Nanobody mutations against a bacterial HPr domain

The target was a bacterial HPr domain-containing protein, and the sequence used may represent a single domain of it.

Target sequence: MEIRQREMVIANRFGLHGRTSAILVETARKFEAEIKLVKDDMEADCKSILDVMSMACTKGTPVSIKASGPDAEEALAALAGLIAEGFGEQ

Starting nanobody: QLQLVESGGGLVQAGGSLRLSCTASGSYNAAGWFRQGPGKEREFVAVINGASGTTYYVDSVKGRFTISRDNAKNTLYLQMNSLKSEDTAVYYCAASGPRNPGYHYWGKGTRVTVSS

Predicted starting complex, target first:
Amino acid sequence: MEIRQREMVIANRFGLHGRTSAILVETARKFEAEIKLVKDDMEADCKSILDVMSMACTKGTPVSIKASGPDAEEALAALAGLIAEGFGEQ
Amino acid sequence: QLQLVESGGGLVQAGGSLRLSCTASGSYNAAGWFRQGPGKEREFVAVINGASGTTYYVDSVKGRFTISRDNAKNTLYLQMNSLKSEDTAVYYCAASGPRNPGYHYWGKGTRVTVSS
């Protein structure tokens, strides 16, 4: 399986915090693919609330989403969509 | 190595309250509580970010449980109110290390038994 990757910038006002981190994790858990959120040289497992909460991504933070596995393209699209929409926050 | 020591577990009647404590030997990025009931997989309960203080809870405990911390004591708390029999579990404190989100530190757990 090839790694699929997309570069993004955190756009919502408060970034990844409790609620938005949980939405990311819940969405990631719907897929079989391994999904990583990358900030600088740190990687977080998007299926782990402890990982995602620890990343402390704020508005304007450049991140990338990496996905690998049978549904990686669908997983990448879903998570990238959440980030692009700002998790439904302004 | 970051060490986490839980305390405060015990036997309590349904409708009662307990406060769990977790003392950490060092710093962490995020920390929280997980629990494992009899015959079940370990599940997330509550999490707090060490810097911002933002919190999140699993739906089944919202309004009943409160996670908090005392930075002076480097201690994480879980205040559990209106306890139900389904809250019976071993409760684990867990934390993500300061430089690697994938490194998780776990306490040995503290048992909570809710009797009807």

Numbering runs sequentially along each chain and follows no antibody scheme. The site was largely helical. Target Ile49, Leu50 and Met53 formed a hydrophobic patch beside the polar Asp51 and Ser54, flanked by His17 to Ala22 and by a strand running from Met42 to Ala44. All structures and outcomes described here are predictions from modelling, and none was checked by experiment. Each variant was built on, and compared with, the best design so far, called the incumbent. All mutations were in the binder.

1. A31Y and S96N changed a CDR1 alanine that grazed target Leu50 and a CDR3 serine that rested against it. The variant scored level with the starting design, which stayed the incumbent. Tyr31 remained peripheral, while Asn96 kept the packing and hydrogen-bonded to target Ser54 and the Leu50 backbone. Binder Val47 also reached Leu50, but binder Ala30 lost target Met53, so gains and losses may have cancelled.

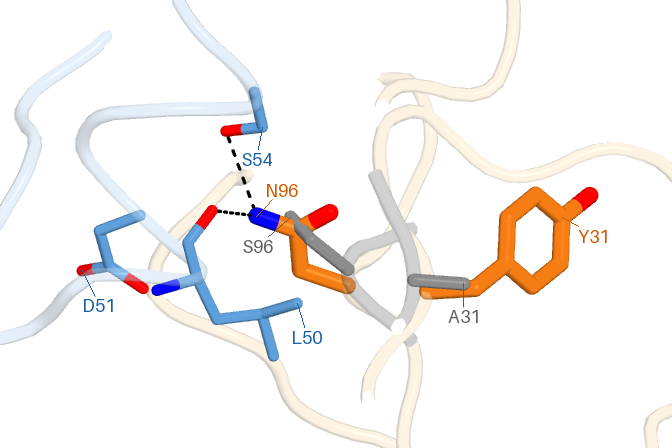
S96N and A31Y are shown with old side chains in gray, new ones in orange, and target Leu50, Asp51 and Ser54 in blue. Throughout, dashed lines are the polar contacts of just the one model drawn; the text follows the consensus of the predictions, so the two can differ.

2. A30G and A31T altered adjacent CDR1 alanines, the first lying against target Met53 and Ser54, the second skimming Leu50. Predicted affinity decreased, and the complex could not be modelled reliably. Glycine may have removed useful packing and loosened the loop, but the threonine could also have been responsible.

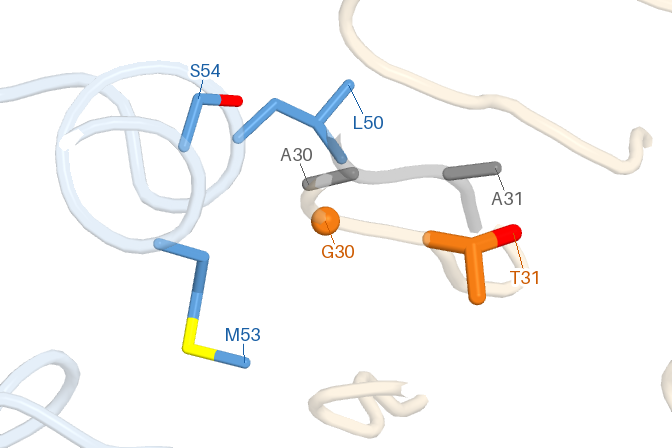
A30G and A31T appear beside target Leu50, Met53 and Ser54.

3. H104Y replaced a CDR3 histidine that touched target Leu50 and hydrogen-bonded to Asp51. The variant scored below the incumbent. Tyr104 packed against both residues and hydrogen-bonded to target Ser48 and Asp51, so the contacts did not explain the loss.

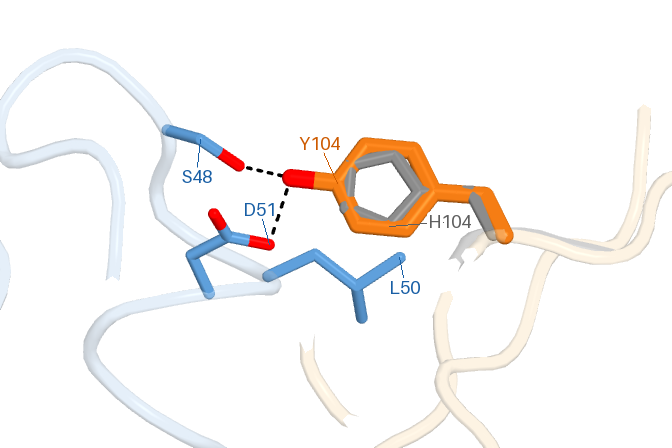
H104Y is shown with target Ser48, Leu50 and Asp51.

4. N49M exchanged a CDR2 asparagine that hydrogen-bonded to the backbone of target Met53. The modelled interface deteriorated sharply, leaving no dependable binding pose. A methionine side chain cannot reproduce an amide's hydrogen bonding, which suggests that this bond helped locate the loop.

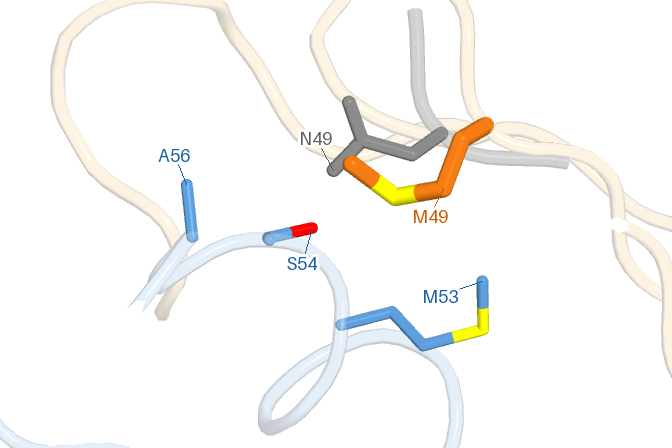
N49M is drawn with target Met53, Ser54 and Ala56.

5. N49E and P101Q changed that same asparagine and a CDR3 proline nestled against target Met42, Asp51 and Met55. Predicted affinity decreased, and the binder's placement became uncertain. Losing either the asparagine's hydrogen-bond donor or the proline's rigid ring could have accounted for this.

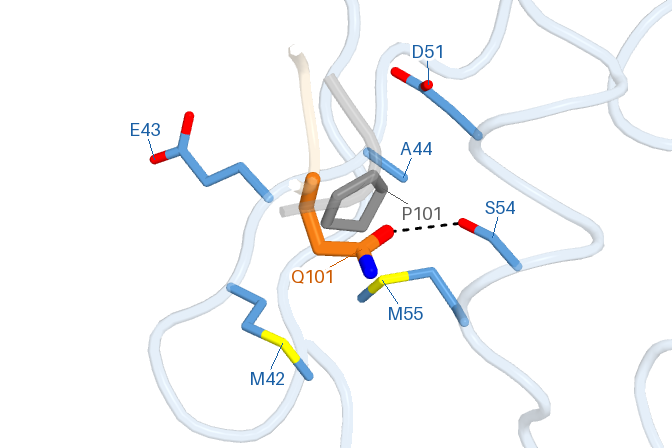
P101Q appears with target residues including Met42, Asp51 and Met55.

6. N29Q lengthened a CDR1 amide that lay against target Ser54. Predicted affinity was essentially unchanged, and the mutation was not kept. Gln29 made the same contact, so the extra methylene apparently fitted without adding anything.

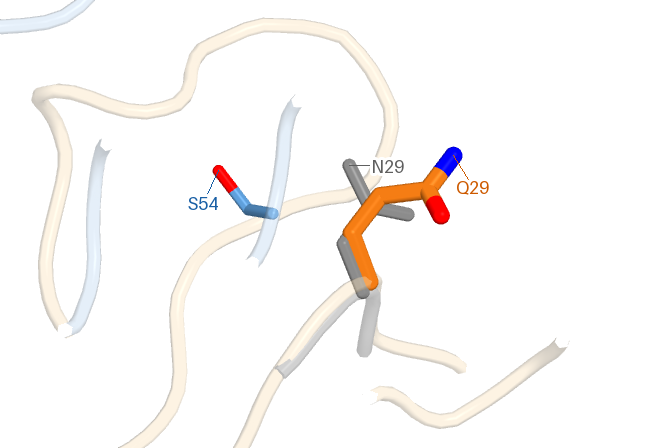
N29Q is shown beside target Ser54.

7. H104R put arginine in place of the histidine contacting target Leu50 and Asp51. This variant scored below the incumbent. Arg104 touched both and formed a salt bridge with Asp51. Binder Asn29 and Pro101 gained hydrogen bonds to target Ser54, while Pro101 shifted its packing from Asp51 to that serine. Accommodating a long, flexible side chain may have cost more than the charge pairing returned.

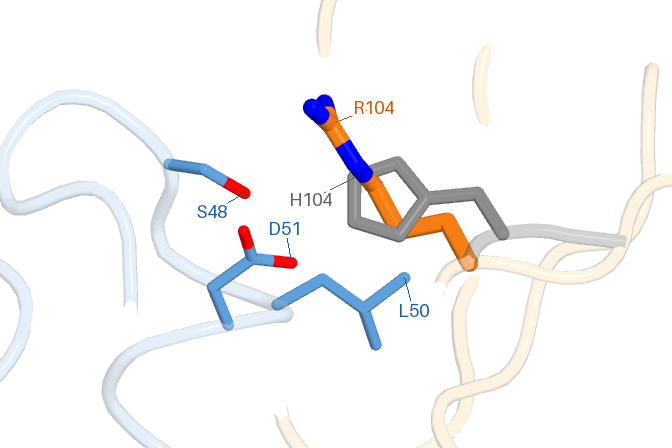
H104R is drawn with target Ser48, Leu50 and Asp51.

8. G50A added a methyl group to a CDR2 position with no consistent target contact. Predicted affinity increased, and the variant became the incumbent. Binder Ala50 made no lasting contact either, so any explanation is indirect. Alanine may have stiffened the loop next to binder Asn49.

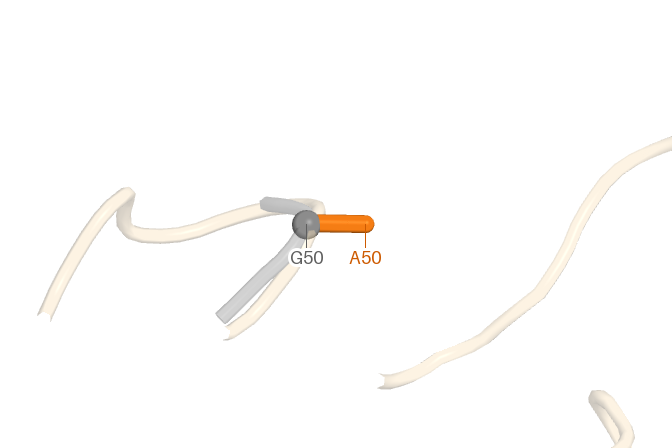
G50A is shown with no target residue near enough to draw.

9. S96L replaced the CDR3 serine, which in this incumbent touched target Leu50 and hydrogen-bonded to target Ser54. The variant scored about the same and was set aside. Leu96 lost the hydrogen bond and lay against target Leu50 and Asp51. Binder Phe34 reached target Ile49 and Leu50, and binder Asn100 bonded to the target Asp41 backbone. Packing lost by binder Asn29, Ala30 and Thr54 plausibly offset these gains.

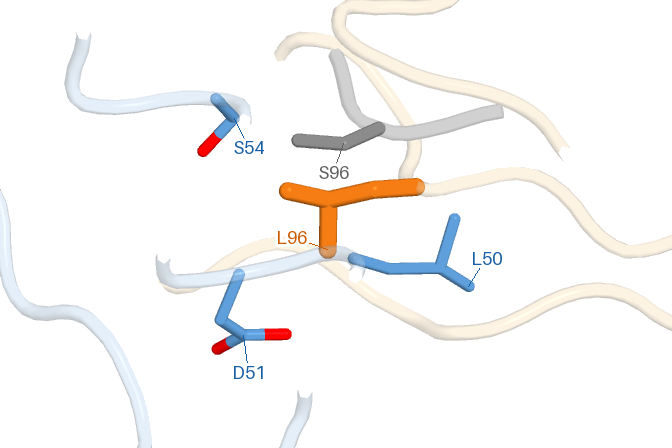
S96L appears with target Leu50, Asp51 and Ser54.

10. A31R and G102S enlarged two marginal residues, the CDR1 alanine near target Leu50 and a CDR3 glycine that brushed target Glu43 and Asp51. The variant scored far below the incumbent and gave no trustworthy pose. Arginine may have been hard to accommodate, or CDR3 may have needed glycine's backbone freedom, but the two effects could not be separated.

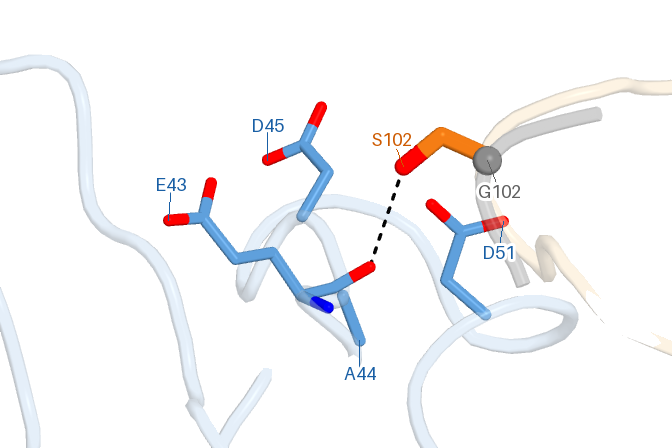
G102S is shown with target Glu43, Ala44, Asp45 and Asp51.

11. V47I and T54S changed a valine at the start of CDR2 that touched target Met53 and a CDR2 threonine that touched target His17. The modelled interface improved, and both mutations were carried forward. Ile47 spanned target Ile49, Leu50 and Met53, and binder Phe34 gained contact with Leu50. The binder's new Ser54 traded the His17 packing for a hydrogen bond to the target Gly18 backbone. Fuller hydrophobic coverage, the new bond or both may have helped.

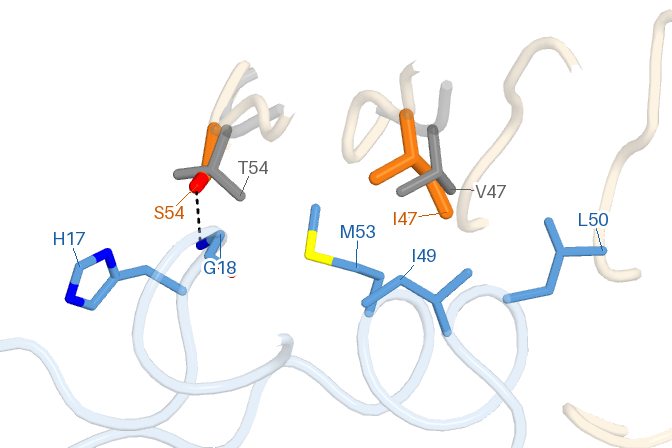
V47I and T54S are drawn with target His17, Gly18, Ile49, Leu50 and Met53.

12. Y103D swapped a CDR3 tyrosine lacking any stable target contact for aspartate. The variant scored above the incumbent and replaced it. Asp103 also stayed clear of the target, but binder Asn29 gained a hydrogen bond to target Ser54 and binder Ala94 met target Leu50. The loop may have settled in a way that seated nearby residues better.

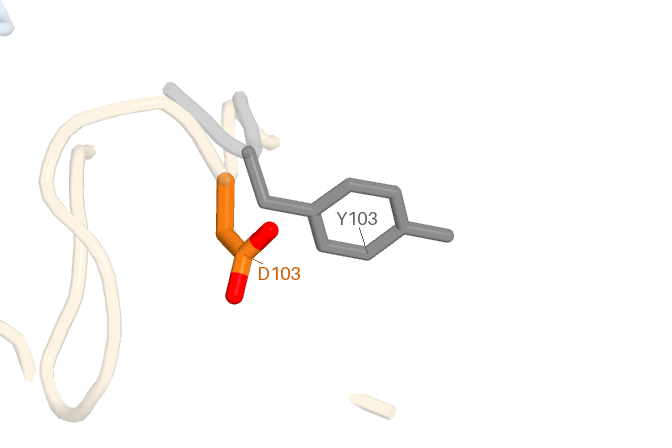
Y103D is shown with no target residue within drawing range.

13. Y56R replaced a tyrosine at the end of CDR2 that lay across target Gly18, Arg19 and Ala22. Predicted affinity decreased greatly. The binder adopted a different pose, with Arg56 against target Met42 and hydrogen-bonded to target Ser54. Loss of the ring probably undermined the original arrangement, perhaps compounded by repulsion from target Arg19.

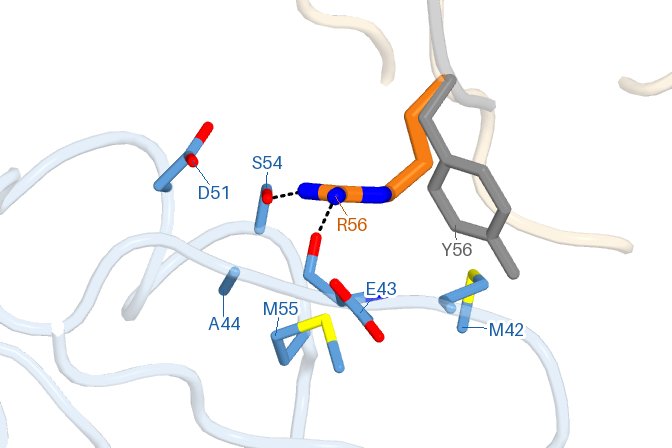
Y56R is shown with the earlier binder laid onto the variant's pose, near target residues including Met42, Asp51 and Ser54.

14. N29L and S96G removed two side chains that hydrogen-bonded to target Ser54, the serine also touching target Leu50. The modelled interface deteriorated. Leu29 kept only packing, and Gly96 scarcely reached either residue. Binder Ala94 lost target Leu50, and binder Pro101 exchanged target Ala44 for Ser54. The missing hydrogen bonds and thinner cover on Leu50 were plausible causes, though neither mutation was tested alone.

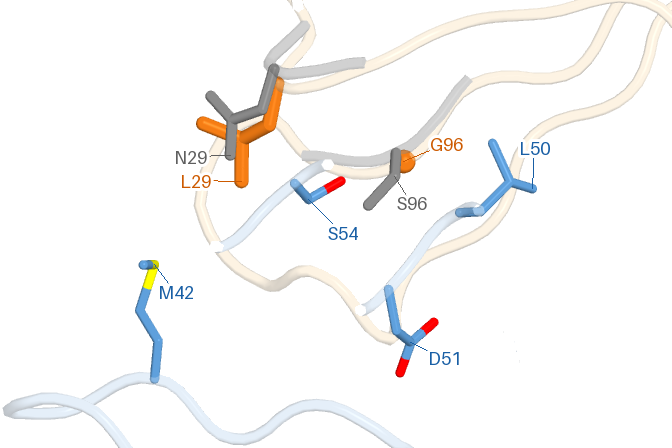
S96G and N29L appear with target Met42, Leu50, Asp51 and Ser54.

15. T55S and S96F changed a CDR2 threonine in glancing contact with target Gly18 and the serine adjoining target Leu50 and Ser54. The variant scored far below the incumbent, and its pose was unreliable. Since variants with asparagine or leucine at binder position 96 had held level, a rigid ring may have exceeded the available space, although T55S could have contributed.

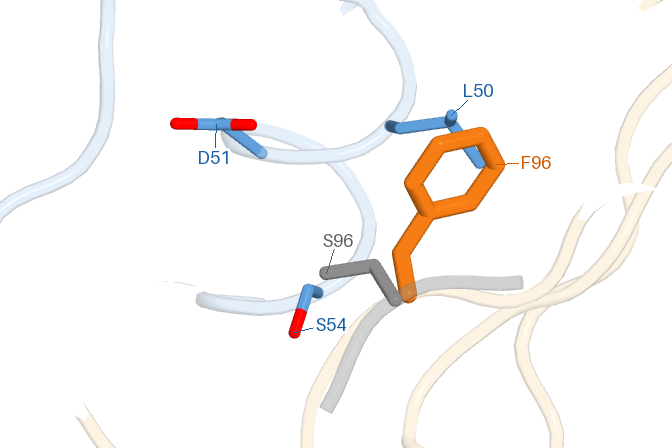
S96F is shown with the variant laid onto the earlier design's pose, beside target Leu50, Asp51 and Ser54.

16. Y56F and G102I altered the tyrosine covering target Gly18, Arg19 and Ala22 and the glycine bordering target Glu43 and Asp51. Predicted affinity decreased. Phe56 preserved the ring's contacts, and Ile102 leaned on target Glu43. Binder Asn100 bonded to that glutamate's backbone, and binder Pro101 reached target Ser54. These contacts did not explain the decline, which may have reflected the missing hydroxyl or strain in CDR3.

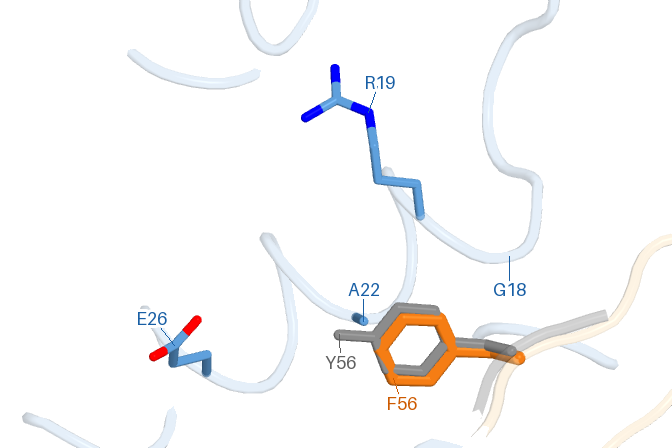
Y56F is drawn with target Gly18, Arg19, Ala22 and Glu26.

17. Y56P substituted proline for the same tyrosine over target Gly18, Arg19 and Ala22. The modelled interface deteriorated severely. Pro56 touched target Gly18 and Met53 but left Arg19 and Ala22, and binder Ala94 lost target Leu50. As with arginine, losing the broad ring probably mattered, and proline may also have distorted the backbone.

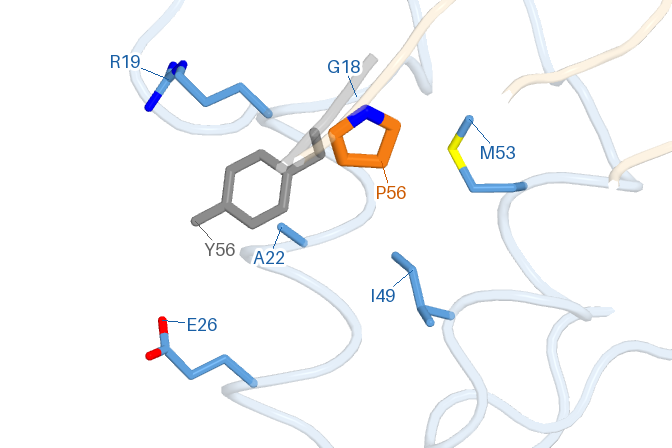
Y56P appears with target residues including Gly18, Arg19, Ala22 and Met53.

The best design was variant 12, carrying G50A, V47I, T54S and Y103D. It scored far above the starting nanobody, and its interface was predicted with confidence.

Final sequence: QLQLVESGGGLVQAGGSLRLSCTASGSYNAAGWFRQGPGKEREFVAIINAASGSTYYVDSVKGRFTISRDNAKNTLYLQMNSLKSEDTAVYYCAASGPRNPGDHYWGKGTRVTVSS

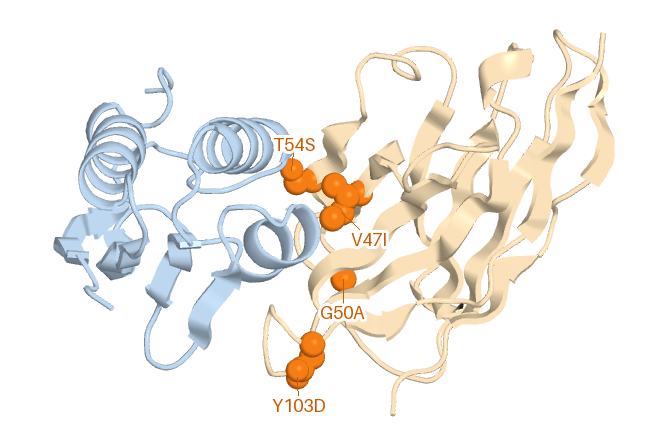
The whole final complex is shown with the target in pale blue, the binder in pale orange and the side chains that differ from the start as orange spheres.

Overall, the predictions favored hydrophobic cover over target Ile49, Leu50 and Met53, supplied by binder Ala30, Phe34, Phe44, Ile47 and Ala94. Compact polar side chains surrounded that patch. Binder Asn49 and Ser54 bonded to the target backbone at Met53 and Gly18 respectively, binder Asn29 and Ser96 to target Ser54, and binder His104 to target Asp51. On the flanks, the preferred design kept the aromatic Tyr56 over target Gly18, Arg19 and Ala22, and the rigid Pro101 against target Met42, Ala44, Asp51 and Met55. Binder Ala50 and Asp103 were each favored without steady contact, so positions beside the contact residues also deserve attention.

The predictions disfavored methionine at binder position 49, arginine or proline at 56, and tyrosine or arginine at 104, even though the last two added contacts. Paired mutations gave more tentative warnings against glycine or phenylalanine at binder position 96 and against replacing binder Gly102.